# Fitting a minibinder to an Enterococcus acylphosphatase

The surface that the binder covers includes a glycine-rich loop, a helix bearing tyrosines and an arginine, a proline-phenylalanine loop and the target's C-terminal strand. The target is an acylphosphatase from Enterococcus, and the 74-residue minibinder meets it with its second and third helices.

Target sequence: MKKHINVTGRVQGVGFRYTTYQLALEIGLTGTVKNEEDSSVTIEAVGTEAQMAQFLEKLEQPQNPFAKVSHISQSEDPGIKDYDQFRVVY

Starting binder: MEEEEKKELFEYFTKKFFEVFVEKFAENGGNERLLEIYYALIEDIFILYRRAGEYSLEEIREYLKWYLSQLEKQ

A model of the two together, with the target as the first chain:
């Protein structure tokens, strides 16, 4: 399963990519997380349906005390690479 | 002025952040996870610095302390 995920809210400059990276490693997803110029964060995630469901649920309520998620949009994207690890992209 | 105090906080915490990174890097022998964490947090510190006018001095201190604590846990 491969998903393109976009997150809006107070998610840049507050440690959100760091907590997203840690969450992905904990669950076992591979992919990327990137700050966008429009102040959103984009995630490309690869994993099982169960891993993806867990990831999306926890992403909505970040453990980070400063981040605030306003909206998550998601779509299946078969064009996403078969990443072998999870990385922060700049 | 409060803006000068903010600048002093960033200088202190950025220096401290780098010192902790160097210690952790020496202990872990070039751990890729440590590098990913360091670069993600240091860029967030720079973003916070650029947006420092949006936050009180105390909010900035709380953010910087939290970033440092996350690196220290590694």
């Amino acid at each position: 399963m491969k998903k393109h995920i976009n997150v809006t809210g107070r998610v840049q400059g507050v440690g959100f990519r760091y907590t997203t990276y840690q969450l992905a490693l904990e669950i076992g997803l591979t992919g990327t997380v990137k700050n966008e110029e429009d102040s959103s964060v984009t995630i490309e995630a690869v994993g099982t349906e169960a891993q993806m469901a867990q990831f999306l649920e926890k992403l909505e309520q970040p453990q980070n005390p400063f981040a605030k998620v306003s909206h998550i949009s998601q779509s299946e994207d078969p064009g996403i690479k078969d990443y072998d690890q999870f990385r922060v992209v700049y | 002025m409060e803006e000068e105090e903010k600048k002093e906080l960033f200088e202190y915490f950025t220096k401290k952040f780098f010192e902790v990174f160097v210690e952790k890097f020496a202990e872990n022998g070039g751990n890729e996870r440590l590098l990913e964490i360091y670069y993600a947090l240091i860029e967030d510190i720079f973003i916070l610095y650029r947006r420092a006018g949006e936050y009180s001095l105390e909010e900035i201190r709380e953010y910087l302390k939290w970033y440092l604590s996350q690196l220290e846990k590694q």

None of these binders has been made or assayed; all structures and binding effects are computed. Each step mutates the parent sequence, meaning the best binder so far, and is judged against it.

## The target's helix and loops

Step 1 is R33I+I37G. Both original residues pack on target Tyr21, with Arg33 also touching target Leu25 and Ile37 target Tyr18. The variant is predicted to bind more loosely than the parent sequence and is dropped. Ile33 keeps only the Tyr21 contact and Gly37 hardly reaches either ring, so lost nonpolar packing is a likely cause.

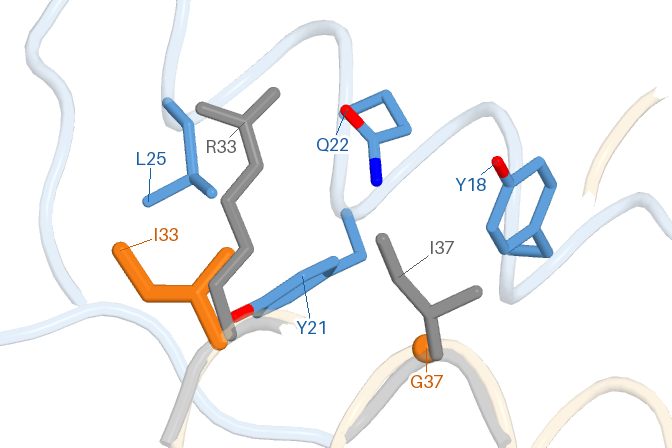
R33I+I37G beside target Tyr18, Tyr21, Gln22 and Leu25, with old side chains gray, new ones orange and target residues blue. Dashes in these pictures mark polar contacts in a single prediction; the text follows the consensus of the predictions, so the two can differ.

Step 2, L48Q+E62V, replaces a leucine grazing target Gly13 and a glutamate lying against target Phe66. The pair is expected to spare affinity, and the parent sequence stays. Gln48 hydrogen-bonds to the Gly13 backbone and Val62 still meets Phe66, with no evident net benefit.

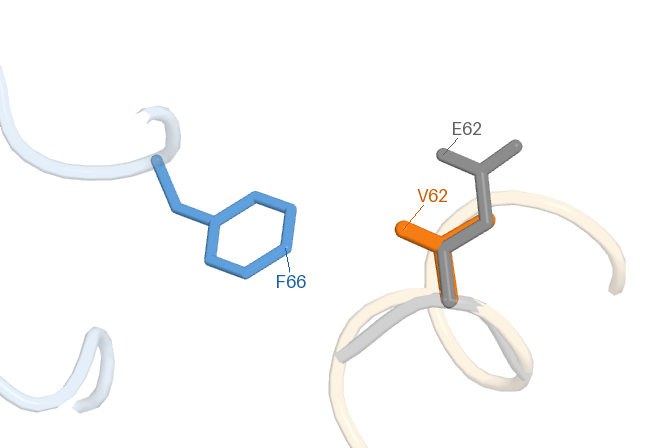
E62V beside target Phe66.

Step 3, E43D, shortens a glutamate that forms a salt bridge with target Arg17 and packs on target Tyr90. Predicted binding is greatly improved, and this variant becomes the parent sequence. Asp43 keeps both interactions and also packs against Arg17. With one methylene fewer, it may hold the charge pair more snugly and lose less freedom on binding.

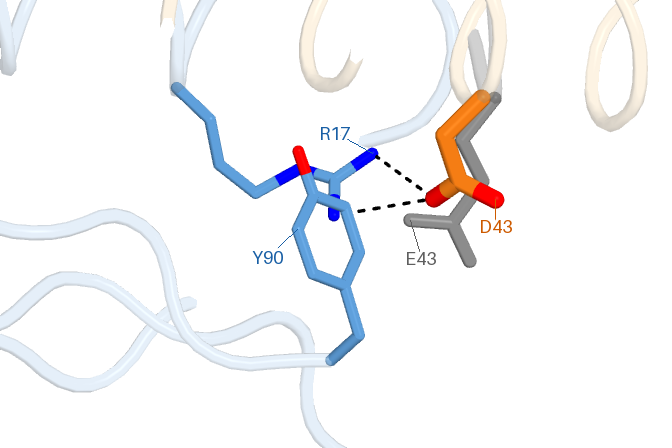
E43D with target Arg17 and Tyr90.

Step 4 is E62Q+Y67F. Glu62 rests on target Phe66, while Tyr67 touches target Val14 and hydrogen-bonds to the target's Gly13 backbone. The variant performs better than the parent sequence in the prediction, so both mutations are carried forward. Gln62 and Phe67 retain the packing, but the hydrogen bond disappears. Shedding a charge and a hydroxyl may make burial cheaper, though their shares cannot be separated.

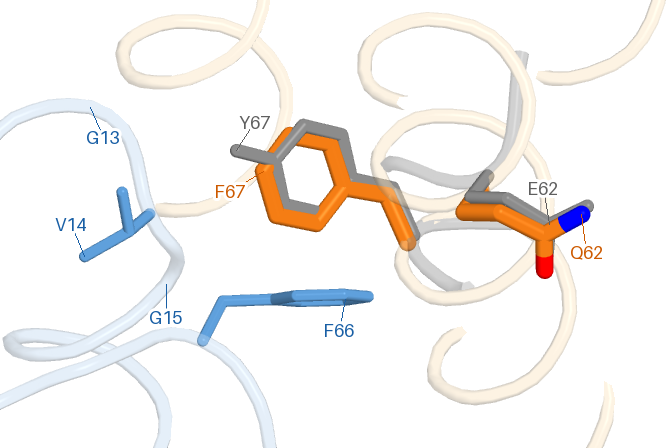
E62Q+Y67F near target Gly13, Val14, Gly15 and Phe66.

Step 5, L41W, enlarges a leucine packed on target Tyr18. Computed affinity turns out far lower, and leucine stays. Trp41 makes no lasting target contact, suggesting that its double ring cannot fit the available space.

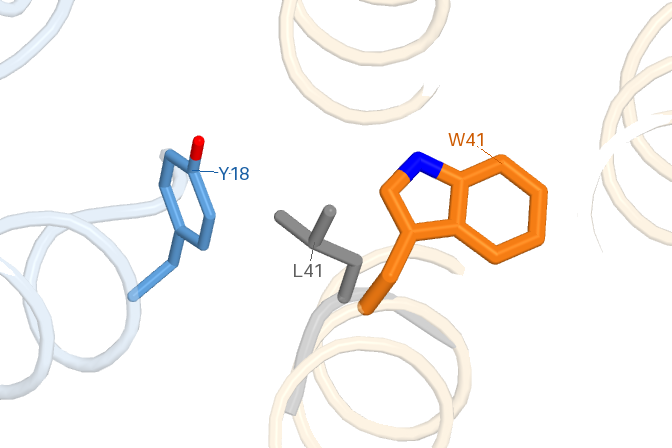
L41W beside target Tyr18.

## The C-terminal strand and Tyr18 of the target

Step 6 is Y39L+S69E. Tyr39 hydrogen-bonds through its backbone to target Tyr90, and Ser69 has no regular target partner. Predicted binding is left as it is, and neither mutation is kept. Leu39 makes the same bond, which needs no particular side chain, and Glu69 also finds no partner.

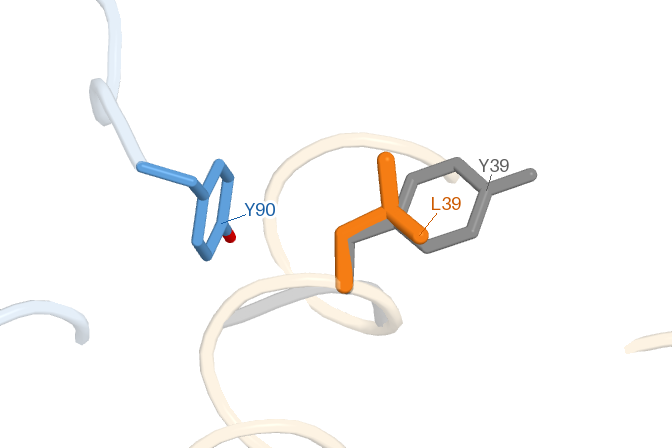
Y39L beside target Tyr90.

Step 7, E36T, replaces a glutamate with three roles on the target: packing on Tyr21, pairing with Arg87 and hydrogen-bonding to the Val88 backbone. Predicted binding is on par with the parent sequence, which stays. Thr36 loses both polar links but packs on Tyr21 and Val88, apparently an even exchange.

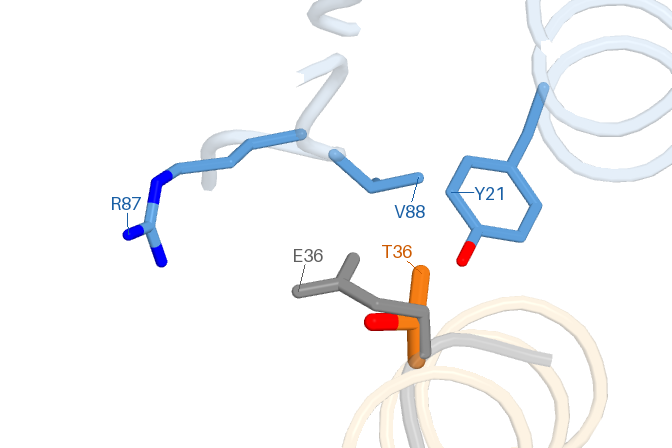
E36T among target Tyr21, Arg87 and Val88.

Step 8, E32D, shortens another salt-bridge partner of target Arg87. The mutation is predicted to preserve affinity and is not adopted. Asp32 has no stable target contact, so this bridge probably contributes little.

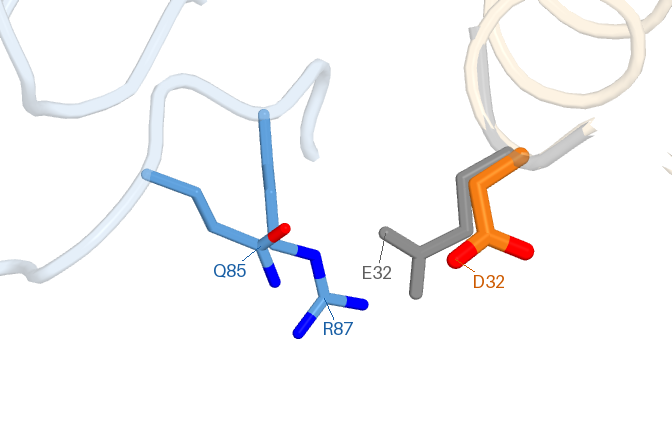
E32D near target Gln85 and Arg87.

Step 9, L41F, exchanges the leucine against target Tyr18 for a single aromatic ring. Modelled binding is essentially unchanged, and leucine remains. Unlike tryptophan, Phe41 still packs on Tyr18, but its extra bulk brings no apparent gain.

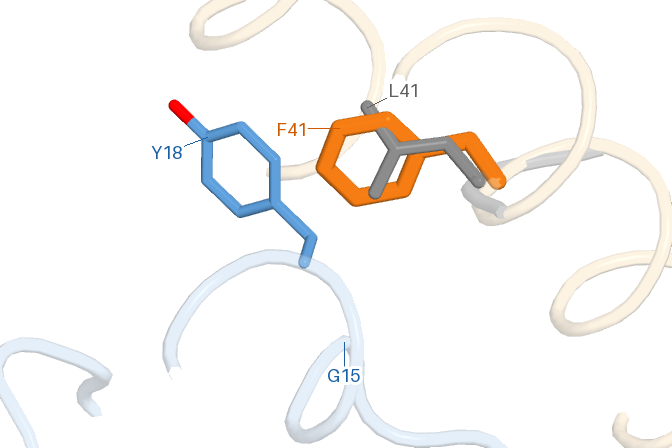
L41F near target Gly15 and Tyr18.

Step 10 is L41I+R51Y. Leu41 contacts target Tyr18, and Arg51 hydrogen-bonds to target Gln12. The variant is expected to perform worse than the parent sequence and is discarded. Ile41 still reaches Tyr18, whereas Tyr51 loses touch with the target. Either the missing bond or isoleucine's different branching could be responsible.

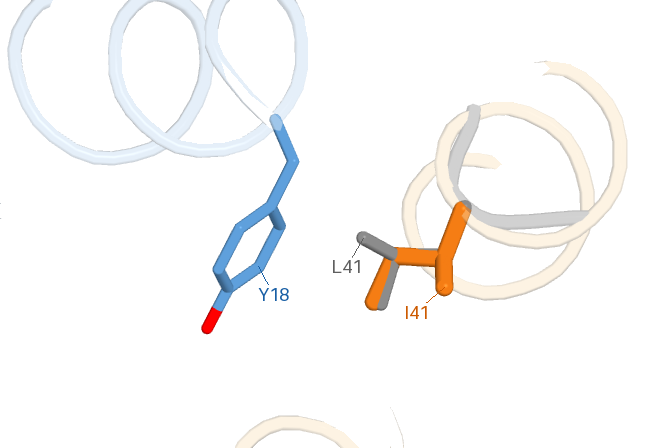
L41I beside target Tyr18.

Step 11, E32Q, neutralizes the glutamate paired with target Arg87. Predicted affinity comes out about the same, so the parent sequence stands. Gln32 only brushes Arg87, again suggesting that the bridge is dispensable.

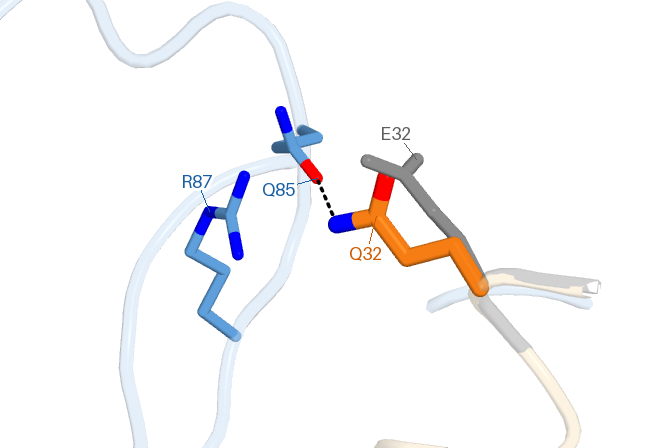
E32Q near target Gln85 and Arg87.

## The target's glycine-rich and proline loops

Step 12 is D44T+W66I. On the target, Asp44 touches Gly13, hydrogen-bonds to the Gly15 backbone and pairs with Arg17, while the binder's Trp66 spans Tyr18, Asn64, Pro65 and Phe66. The pair sharply weakens predicted binding and is rejected. The variant has no reliable docked position, so its contacts cannot be read. Losing a charged anchor together with a broad ring plausibly explains the decline.

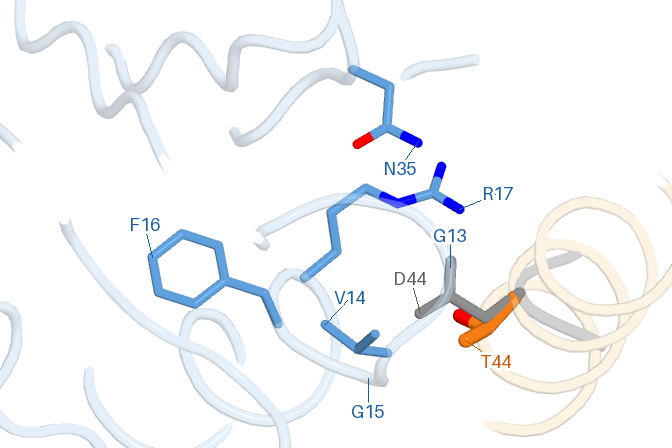
D44T, laid onto the earlier design's pose, beside target Gly13 through Arg17 and Asn35.

Step 13, I37L+W66F, alters two residues touching target Tyr18; Ile37 also meets target Tyr21, and Trp66 the proline loop. Binding is predicted to be much looser, and the parent sequence is retained. Leu37 loses Tyr21, and the binder's new Phe66 holds the loop but misses Tyr18. Even these conservative replacements seem to leave the tyrosines poorly covered, though either could dominate.

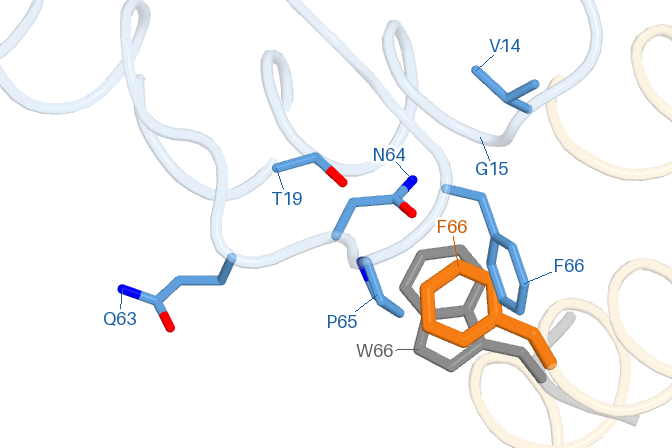
W66F near target Val14, Gly15, Thr19 and Gln63 through Phe66.

Step 14 is D43Q+I47G. Asp43 pairs with target Arg17 and touches target Tyr90, while Ile47 covers target Gly13. The mutations are expected to compromise affinity severely and are dropped. Gln43 keeps Tyr90 but loses the salt bridge, Gly47 loses contact, and several hydrogen bonds elsewhere disappear. Glycine may also destabilize the binder's helix, so the charge alone cannot be blamed.

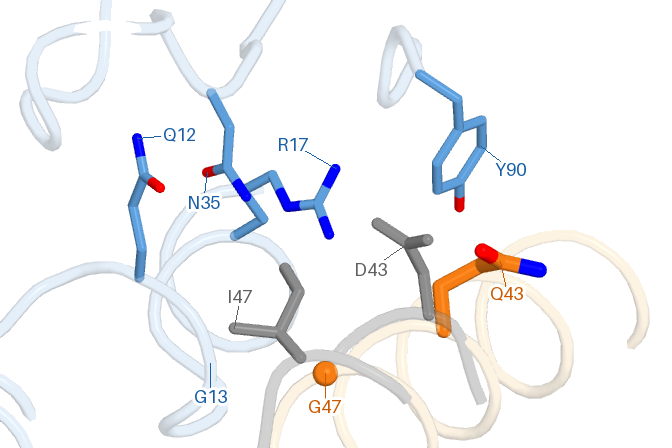
D43Q+I47G near target Gln12, Gly13, Arg17, Asn35 and Tyr90.

Step 15 is E36T+Y63I. Glu36 engages target Tyr21, Arg87 and Val88, and Tyr63 packs on target Val14 and Phe66. Predicted binding is improved, making this the new parent sequence. Thr36 packs as in step 7, and Ile63 keeps only Phe66. Elsewhere, the binder's Ile47 gains target Gln12 and its Trp66 gains target Thr19. Since E36T alone is neutral, Y63I probably supplies the benefit, by itself or with Thr36, perhaps by letting neighbors settle closer.

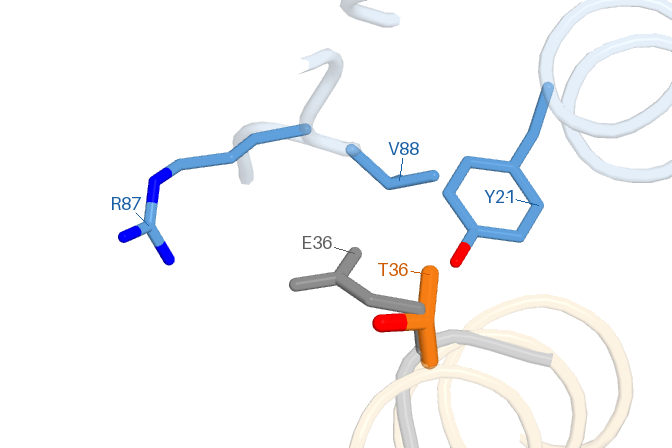
E36T among target Tyr21, Arg87 and Val88.

Step 16 is I47A+F67Y. Ile47 packs on target Gln12 and Gly13, and Phe67 on target Val14 and Gly15. The variant performs far worse than the parent sequence in the model and is set aside. Tyr67 hydrogen-bonds to the target backbone from Gly13 to Gly15, but Ala47 scarcely reaches the loop. The added bonds apparently cannot offset lost packing, the cost of burying a hydroxyl, or both.

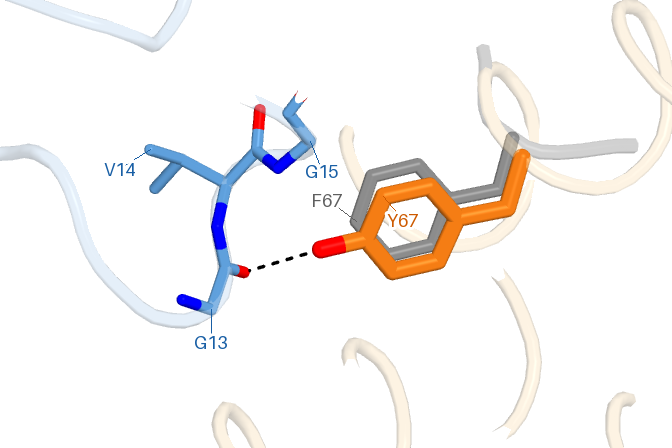
F67Y beside target Gly13, Val14 and Gly15.

Step 17 applies L41F to the current parent sequence, where Leu41 still touches target Tyr18. Computed affinity turns out lower, so leucine stays. Phe41 keeps Tyr18, but the binder's Tyr39 and Ala40 lose their backbone bonds to target Tyr90, and Ala40 leaves target Val88. The ring may shift the helix, although the contacts do not explain why it is tolerated in step 9.

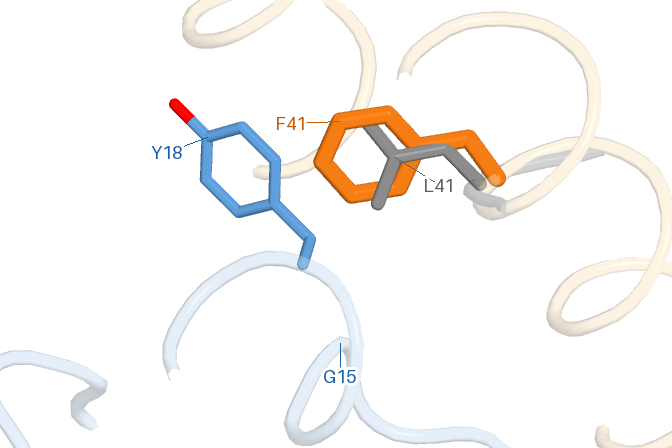
L41F near target Gly15 and Tyr18.

## The assembled interface

The best design comes from step 15 and carries E36T+E43D+E62Q+Y63I+Y67F. It is predicted to bind far better than the starting binder, with a confidently modelled interface.

Final binder: MEEEEKKELFEYFTKKFFEVFVEKFAENGGNERLLTIYYALIDDIFILYRRAGEYSLEEIRQILKWFLSQLEKQ

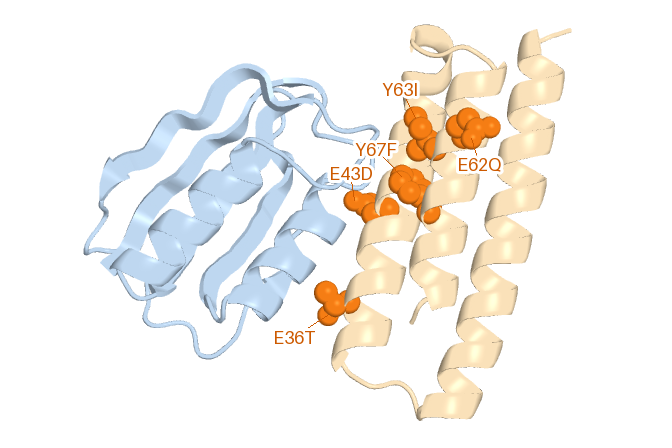
The whole complex, with the target pale blue, the binder pale orange and side chains that differ from the start as orange spheres.

The predictions favor acidic side chains facing target Arg17: aspartate over glutamate at binder position 43, and Asp44, which also bonds to the glycine-rich loop. Around them they favor fitted nonpolar packing, with binder Ile37 and Leu41 on the target's helix tyrosines, Ile47 and Phe67 on its glycine-rich loop, Ile63 on its Phe66, and Trp66 between its helix and proline loop. Apart from positions 41 and 43, these preferences rest on paired mutations.

Salt bridges to target Arg87 appear optional, and binder positions 39 and 69 seem tolerant. The predictions argue against aromatic bulk at binder position 41, especially tryptophan, against combinations that shrink positions 37, 47 or 66, and against trading close packing for extra hydrogen bonds.